The target is the nitrogen fixation protein NifX from Kyrpidia spormannii.

Target sequence: MKVAFATEDGVTVNCHFGHAQSFDIYEIGTEGSRFLERRMIEDGEEEVQRIDGRIEAIRDCAILYVNAIGAAAAARVTRARIHPVKVREGEPLVSILADMHRVLTHNPPPWLRKILMSEAGAANSSGP

Starting nanobody, numbered sequentially along the chain: QVQLQESGGGLVQAGGSLRLSCAASGTISKPVQDGWYRQAPGKEREFVAAINEQGVAAYADSVKGRFTISRDNAKNTVYLQMNSLKPEDTAVYYCAVLGPGKNTYFELVYWGQGTQVTVSS

Folding the sequences together gives this model.
């Protein structure tokens, strides 16, 4: 599955969702993680377009790690089938990736099990 | 098996300096990120500093301006220069490395054994 980190330094989660200038995208599985790419965000339009633009940039991701997210934005992210996770400012990506690998290989929490079941169902379906 | 070995810990008076080193035993090809973490007795492990392959560094607020992380790619070694040490910096310091092991597609986080740093007042 793919996960997005709201990060400007590529090292820590340090951005509010609505203000993130980029997202770092990782592939995560039971075998570990893989950095895929940094996706840059174009700003300067209306607020609704800025939120929608960020959602479109991460639409293929199952999980979003942010320092903060507003309730309206979180609801829209969740409707896009992306699970937002708030973490403390400066939470290192390395710590999140290590914890996720351990959780995927042992005892995933209910919200993560739902995501994994949805990913498996989508991967096995004959259509999108 | 990849193992990380920290060195450079010890006892130092407040205001002093130490330099920690972390060298990999075994092969981690092209580390993506290196970091330092610490754990004081009775507390959770906390982030100290990290550096990515492009040399971009990040620091915990409690150490900004006092600690400097760096990497020597030729030696496959990451360093933590700790200046102006305080008793609150007393902890076991661990290095962590994110990078591909024998499986070159997926990256894992490798943790060191830890080195004790004690800052006396």
């Amino acid at each position: 599955m793919k996960v997005a980190f709201a990060t400007e330094d590529g090292v820590t989660v340090n951005c509010h969702f609505g203000h993130a200038q980029s997202f770092d995208i990782y592939e995560i599985g039971t075998e570990g993680s893989r950095f895929l790419e940094r996706r840059m965000i174009e700003d300067g339009e209306e607020e609704v377009q800025r939120i929608d633009g960020r959602i479109e940039a991460i639409r293929d991701c199952a999980i979003l790690y942010v320092n903060a997210i507003g309730a309206a934005a979180a609801a829209r992210v969740t409707r896009a089938r992306i699970h937002p996770v708030k973490v403390r400012e400066g939470e290192p990506l390395v710590s999140i990736l290590a914890d996720m690998h351990r959780v995927l290989t042992h005892n995933p929490p209910p919200w993560l099990r739902k995501i994994l079941m949805s990913e498996a169902g989508a991967a096995n379906s004959s259509g999108p | 098996q990849v193992q990380l070995q920290e060195s450079g810990g010890g006892l130092v008076q407040a205001g002093g300096s130490l330099r920690l080193s972390c060298a990999a035993s075994g092969t981690i090809s092209k580390p993506v990120q290196d970091g330092w973490y610490r754990q004081a007795p009775g507390k959770e492990r906390e982030f100290v500093a990290a550096i990515n392959e492009q040399g971009v560094a990040a620091y915990a607020d409690s150490v900004k301006g006092r600690f400097t992380i760096s990497r020597d790619n030729a030696k496959n070694t990451v360093y933590l220069q700790m200046n102006s040490l305080k008793p609150e910096d007393t902890a076991v310091y661990y290095c962590a490395v994110l990078g591909p092991g024998k499986n070159t597609y997926f990256e894992l986080v490798y943790w060191g054994q830890g080195t004790q740093v004690t800052v006396s007042s």

All structures and changes in binding described here are computed, not measured.

## Design 1: Val56Gly

Val56Gly, in CDR2, is predicted to strengthen binding over the starting nanobody. Val56 packs against target Asp9, whereas glycine makes no lasting contact. Neighboring interactions rearrange: for instance, binder Tyr37 gains contact with target Val94 while binder Gln33 loses it. Removing the side chain may let the nanobody settle more comfortably beside the target's Asp9 loop. This design becomes the reference.

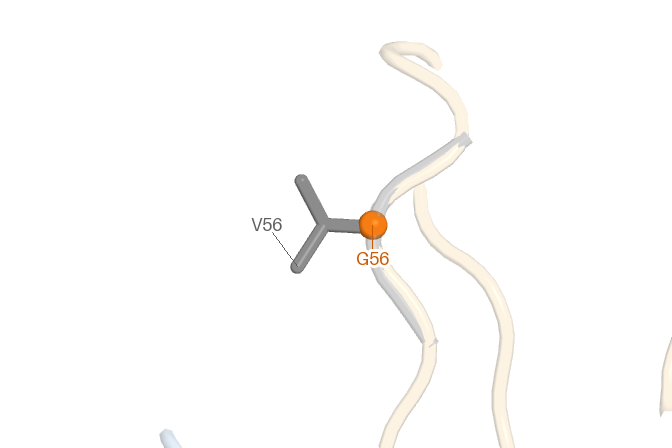
Val56Gly, with the old binder overlaid on the new pose and no target residue near enough to draw; close-ups show old side chains in gray, new ones in orange and target residues in blue. Here and below, any dashes link polar atoms that lie close in one sampled model; some don't hold up in repeat predictions, and the text doesn't count them.

## Design 2: Tyr105Pro + Phe106Trp + Glu107Ala + Leu108Ile

These four CDR3 changes are predicted to improve binding. Like phenylalanine, Trp106 lies against target Glu27, Glu31, Gly32 and Ser33, but its larger ring also reaches Ile28 and Arg34, and it hydrogen-bonds to Glu31. Pro105 gives up tyrosine's hydrogen bonds to target Glu27 and Arg34. Ala107 loses a salt bridge to Arg34 but keeps the backbone hydrogen bond with target Ser33, and Ile108 takes over leucine's packing on target His101.

The pose shifts, adding hydrogen bonds from binder Gln33 to target Tyr26 and from binder Tyr37 to target Ser95. Broader packing may outweigh the lost polar contacts, though no single change can be credited. All four enter the reference.

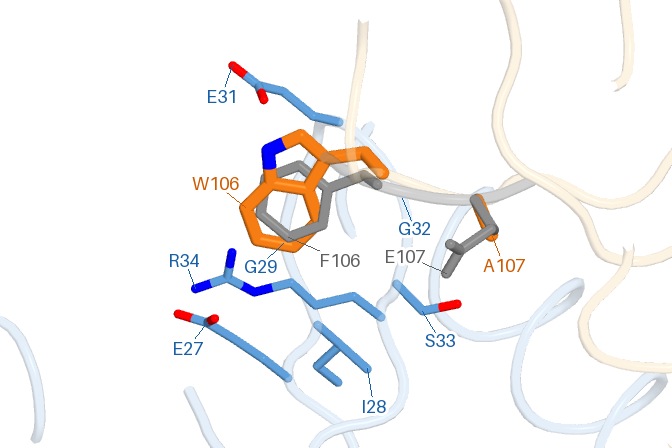
Phe106Trp and Glu107Ala with target Glu27, Ile28, Gly29 and Glu31 through Arg34.

## Design 3: Gln33Asp + Asn52Phe + Ala58Met + Leu98Trp

This combination is predicted to weaken binding greatly. In the reference, Gln33 hydrogen-bonds to target Tyr26 and the Gly10 backbone and packs on Val11 and Val94, while Asn52 also rests on Val11. The nanobody now adopts a different pose, with all four new residues against the target stretch from Asn107 to Lys114. A shorter, charged residue at 33 and three bulkier side chains probably suit the original site poorly. The reference stays.

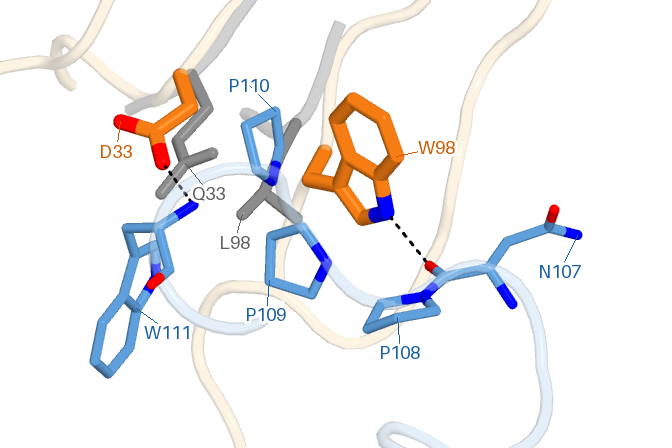
Gln33Asp and Leu98Trp with target Asn107 through Trp111, the old binder overlaid on the new pose.

## Design 4: Gly56Met + Ala96Gly + Ala107Lys + Val109Ile

Together, these changes are predicted to be strongly deleterious. The complex cannot be modelled with confidence, so the new contacts are unknown. Methionine restores bulk at 56, lysine brings positive charge near target Arg34, and isoleucine enlarges a residue already packed against target Val94 and Ala98. Any of these, or glycine's flexibility at 96, could contribute. None is kept.

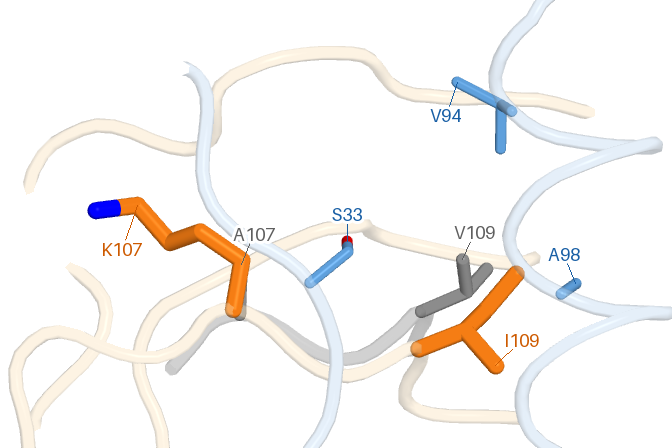
Ala107Lys and Val109Ile with target Ser33, Val94 and Ala98.

## Design 5: Val109Ala

Val109Ala is predicted to impair binding. Valine spans Val94 and Ala98, one turn apart on a target helix, but alanine reaches only Ala98. A new contact between binder Leu98 and target Leu97 apparently does not make up for the lost hydrophobic packing. Val109 is retained.

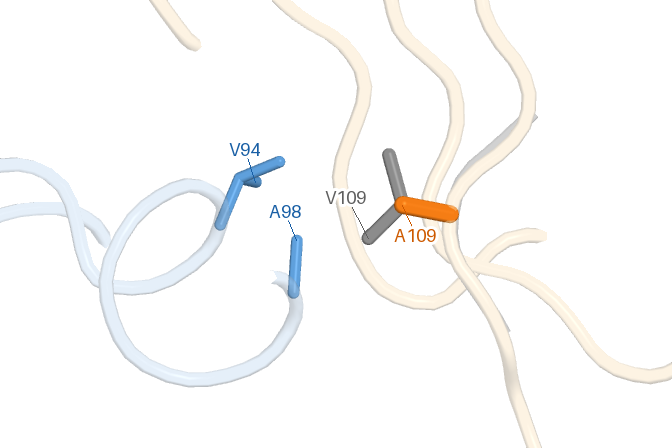
Val109Ala with target Val94 and Ala98.

## Design 6: Ser29Arg

In CDR1, Ser29Arg is predicted to be neutral. Neither side chain makes a persistent contact with the target, which likely explains why added length and charge matter so little. The reference keeps serine.

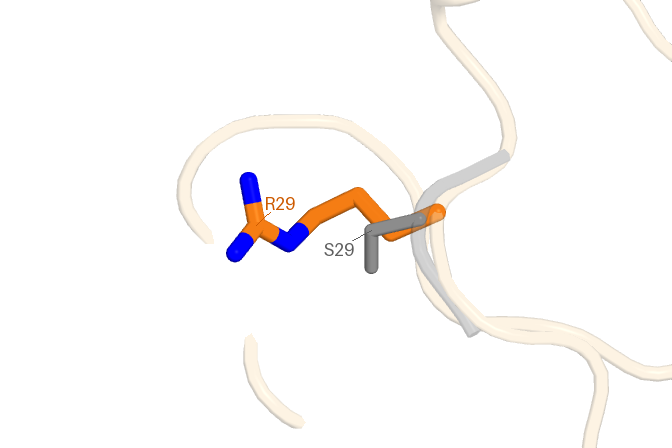
Ser29Arg, with no target residue near enough to draw.

## Design 7: Thr104Ser

Thr104Ser is predicted to leave binding essentially unchanged. Although it lies near the CDR3 residues that contact the target, position 104 forms no stable contact with either side chain, so threonine's extra methyl group seems dispensable. The change is not adopted.

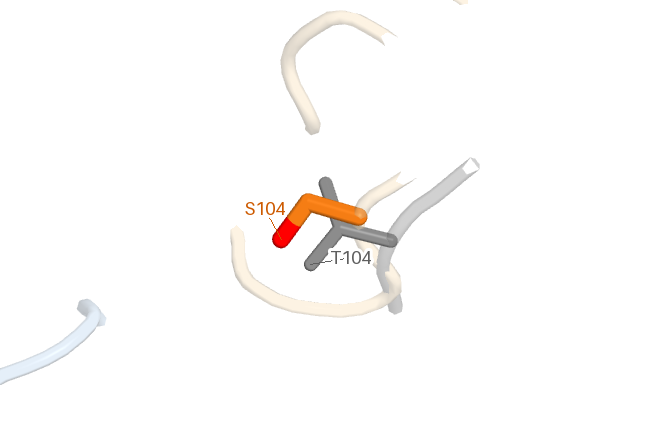
Thr104Ser, with no target residue in drawing range.

## Design 8: Gly56Phe

Gly56Phe is predicted to weaken binding. Like glycine, the ring only grazes target Asp9 and Val11. Meanwhile, the hydrogen bonds from binder Gln33 to target Tyr26 and binder Tyr37 to target Ser95 disappear, as does the packing of binder Ala50 on Val11. Bulk here appears to disturb the wider interface for little return, and glycine stays.

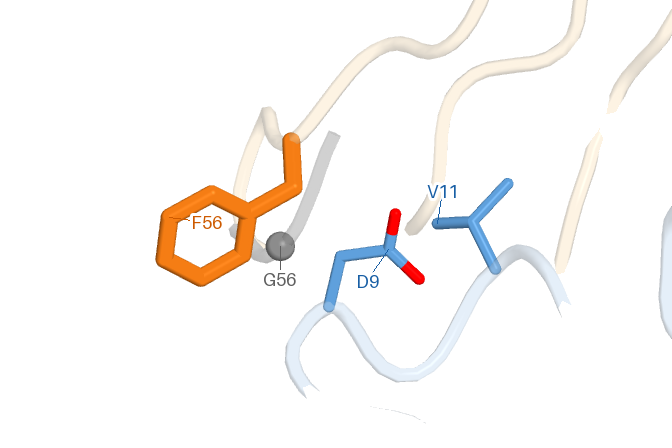
Gly56Phe with target Asp9 and Val11.

## Design 9: Ala58Ser + Leu98Ala + Trp106Phe + Ile108Val

The predicted effect of this set is strongly deleterious. No reliable pose emerges. Three changes shrink hydrophobic side chains, including Trp106, which covers the target surface around Ser33, and Ile108, which meets target His101. Cumulative loss of packing is plausible, but Phe106 was compatible with the starting pose and cannot be singled out. The reference is unchanged.

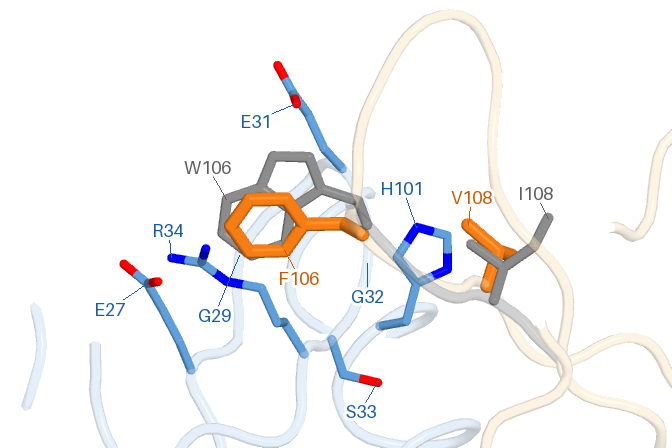
Trp106Phe and Ile108Val with target Glu27, Gly29, Glu31 through Arg34 and His101.

## Design 10: Ala57Glu + Ala58Pro + Leu98Val + Pro105Gly

These changes are predicted to impair binding severely. All four original residues touch the target only lightly. Pro58 now packs on target Val11 and binder Asn103 gains a hydrogen bond to target Glu31. However, binder Gln33 loses its contacts with target Gly10 and Val11, and binder Tyr37 its bond to Ser95. Altered loop geometry, or placing Glu57 near the acidic target Asp9, may be responsible. All four are discarded.

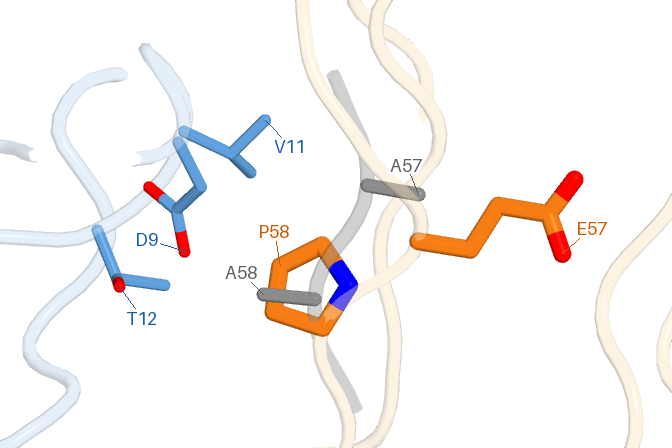
Ala58Pro and Ala57Glu with target Asp9, Val11 and Thr12.

## Design 11: Val32Arg + Ala50Asn + Ala107Ser

Binding is predicted to weaken sharply with this trio. Arg32 loses valine's light contact with target Tyr26 and Phe35. Asn50 still packs on target Val11, and Ser107 preserves the backbone bond to target Ser33. Elsewhere, binder Gln33 comes off Val11 and binder Tyr37 loses its bond to target Ser95. Polar groups may sit poorly beside these hydrophobic surfaces, but the cause is not isolated. The reference stands.

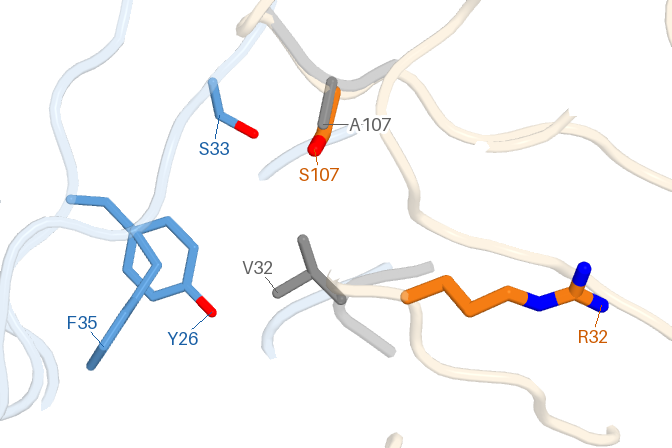
Ala107Ser and Val32Arg with target Tyr26, Ser33 and Phe35.

## Design 12: Pro105Ala

Pro105Ala is predicted to be neutral. Both residues merely brush target Arg34. Hydrogen bonds are traded elsewhere: binder Asn52 and Asn103 gain them to target Asp9 and Glu31, respectively, while binder Gln33 and Trp106 lose theirs to Gly10 and Glu31. Proline's rigidity seems inessential, though it remains in the reference.

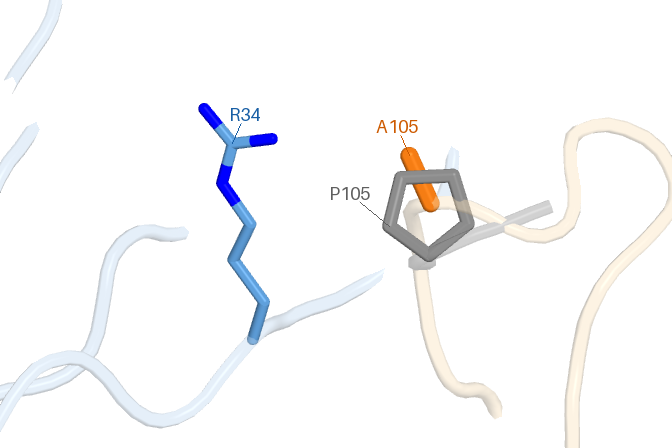
Pro105Ala with target Arg34.

## Design 13: Pro31Ile + Ala57Thr + Gly101Leu

This set, with one change in each CDR, is predicted to be beneficial. The contacts do not explain why. Positions 31 and 101 have no sustained target contact before or after, and Thr57, like alanine, only skims target Asp9 and Val11. An effect on loop conformation is possible. All three changes join the reference.

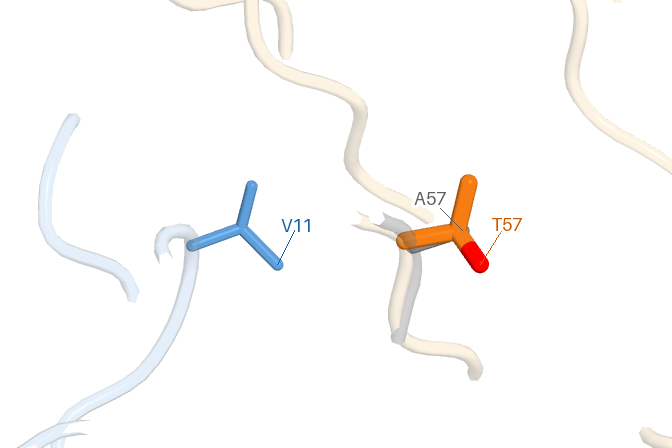
Ala57Thr with target Val11.

## Design 14: Gly56Arg

Gly56Arg is predicted to be strongly deleterious. Arginine makes more contacts than glycine, hydrogen-bonding to the target's Glu8 backbone and packing on Asp9, but it also approaches the like charge of target Arg38. Binder Ala50 loses contact with target Val11, and binder Asn52 loses a hydrogen bond to the target's Gly10 backbone. As with valine and phenylalanine, bulk seems unfavorable, here probably compounded by repulsion. Gly56 is retained.

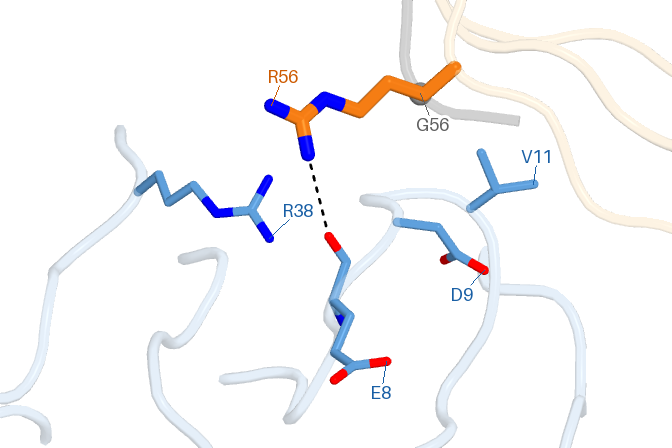
Gly56Arg with target Glu8, Asp9, Val11 and Arg38.

## Design 15: Ile51Thr

For Ile51Thr, the predicted effect is neutral. Either CDR2 residue makes only marginal contact with target Val11, so a smaller, more polar side chain alters little at the interface. The reference keeps isoleucine.

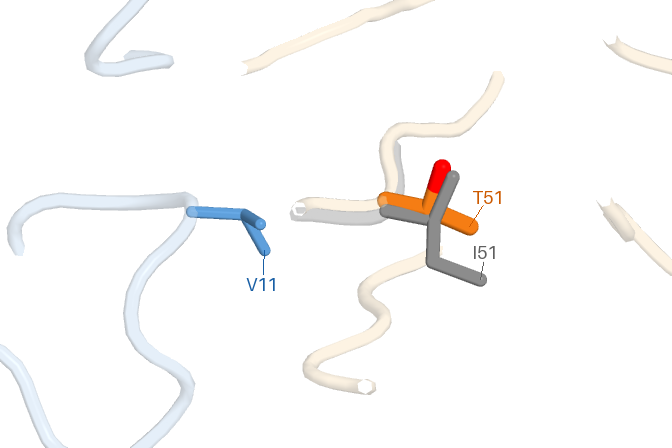
Ile51Thr with target Val11.

## What the predictions favor

Design 13 is the best overall and is predicted to bind far more strongly than the starting nanobody, with a confidently modelled interface. It carries Pro31Ile + Val56Gly + Ala57Thr + Gly101Leu + Tyr105Pro + Phe106Trp + Glu107Ala + Leu108Ile.

Final sequence: QVQLQESGGGLVQAGGSLRLSCAASGTISKIVQDGWYRQAPGKEREFVAAINEQGGTAYADSVKGRFTISRDNAKNTVYLQMNSLKPEDTAVYYCAVLGPLKNTPWAIVYWGQGTQVTVSS

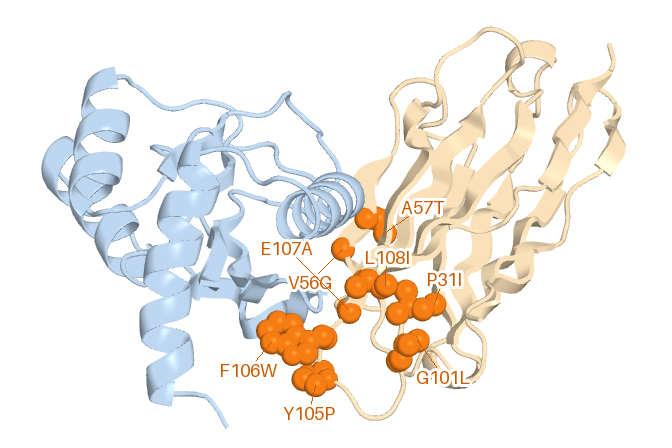
The final complex, with the target in pale blue, the binder in pale orange and side chains that differ from the start as orange spheres.

The predictions favor a CDR3 that lies along the target's Ser33 strand and the nearby helix. It has a large aromatic at 106, a backbone hydrogen bond from 107 to Ser33, and branched hydrophobic residues at 108, against target His101, and 109, against target Val94 and Ala98. Of these preferences, only valine over alanine at 109 is tested alone.

Around the target's Gly10 and Val11, the favored binder keeps the hydrogen-bonding amides Gln33 and Asn52, a small Ala50, and glycine at 56. In its framework, the aromatics Tyr37 and Phe47 pack on target Pro92, with Tyr37 also bonding to Ser95.

Binder positions 29, 51, 104 and 105 tolerate the single changes tried. The predictions argue against bulk at 56, especially with positive charge, against trimming Val109, and against combinations that loosen Gln33 or Tyr37 from the target, even when they add contacts elsewhere.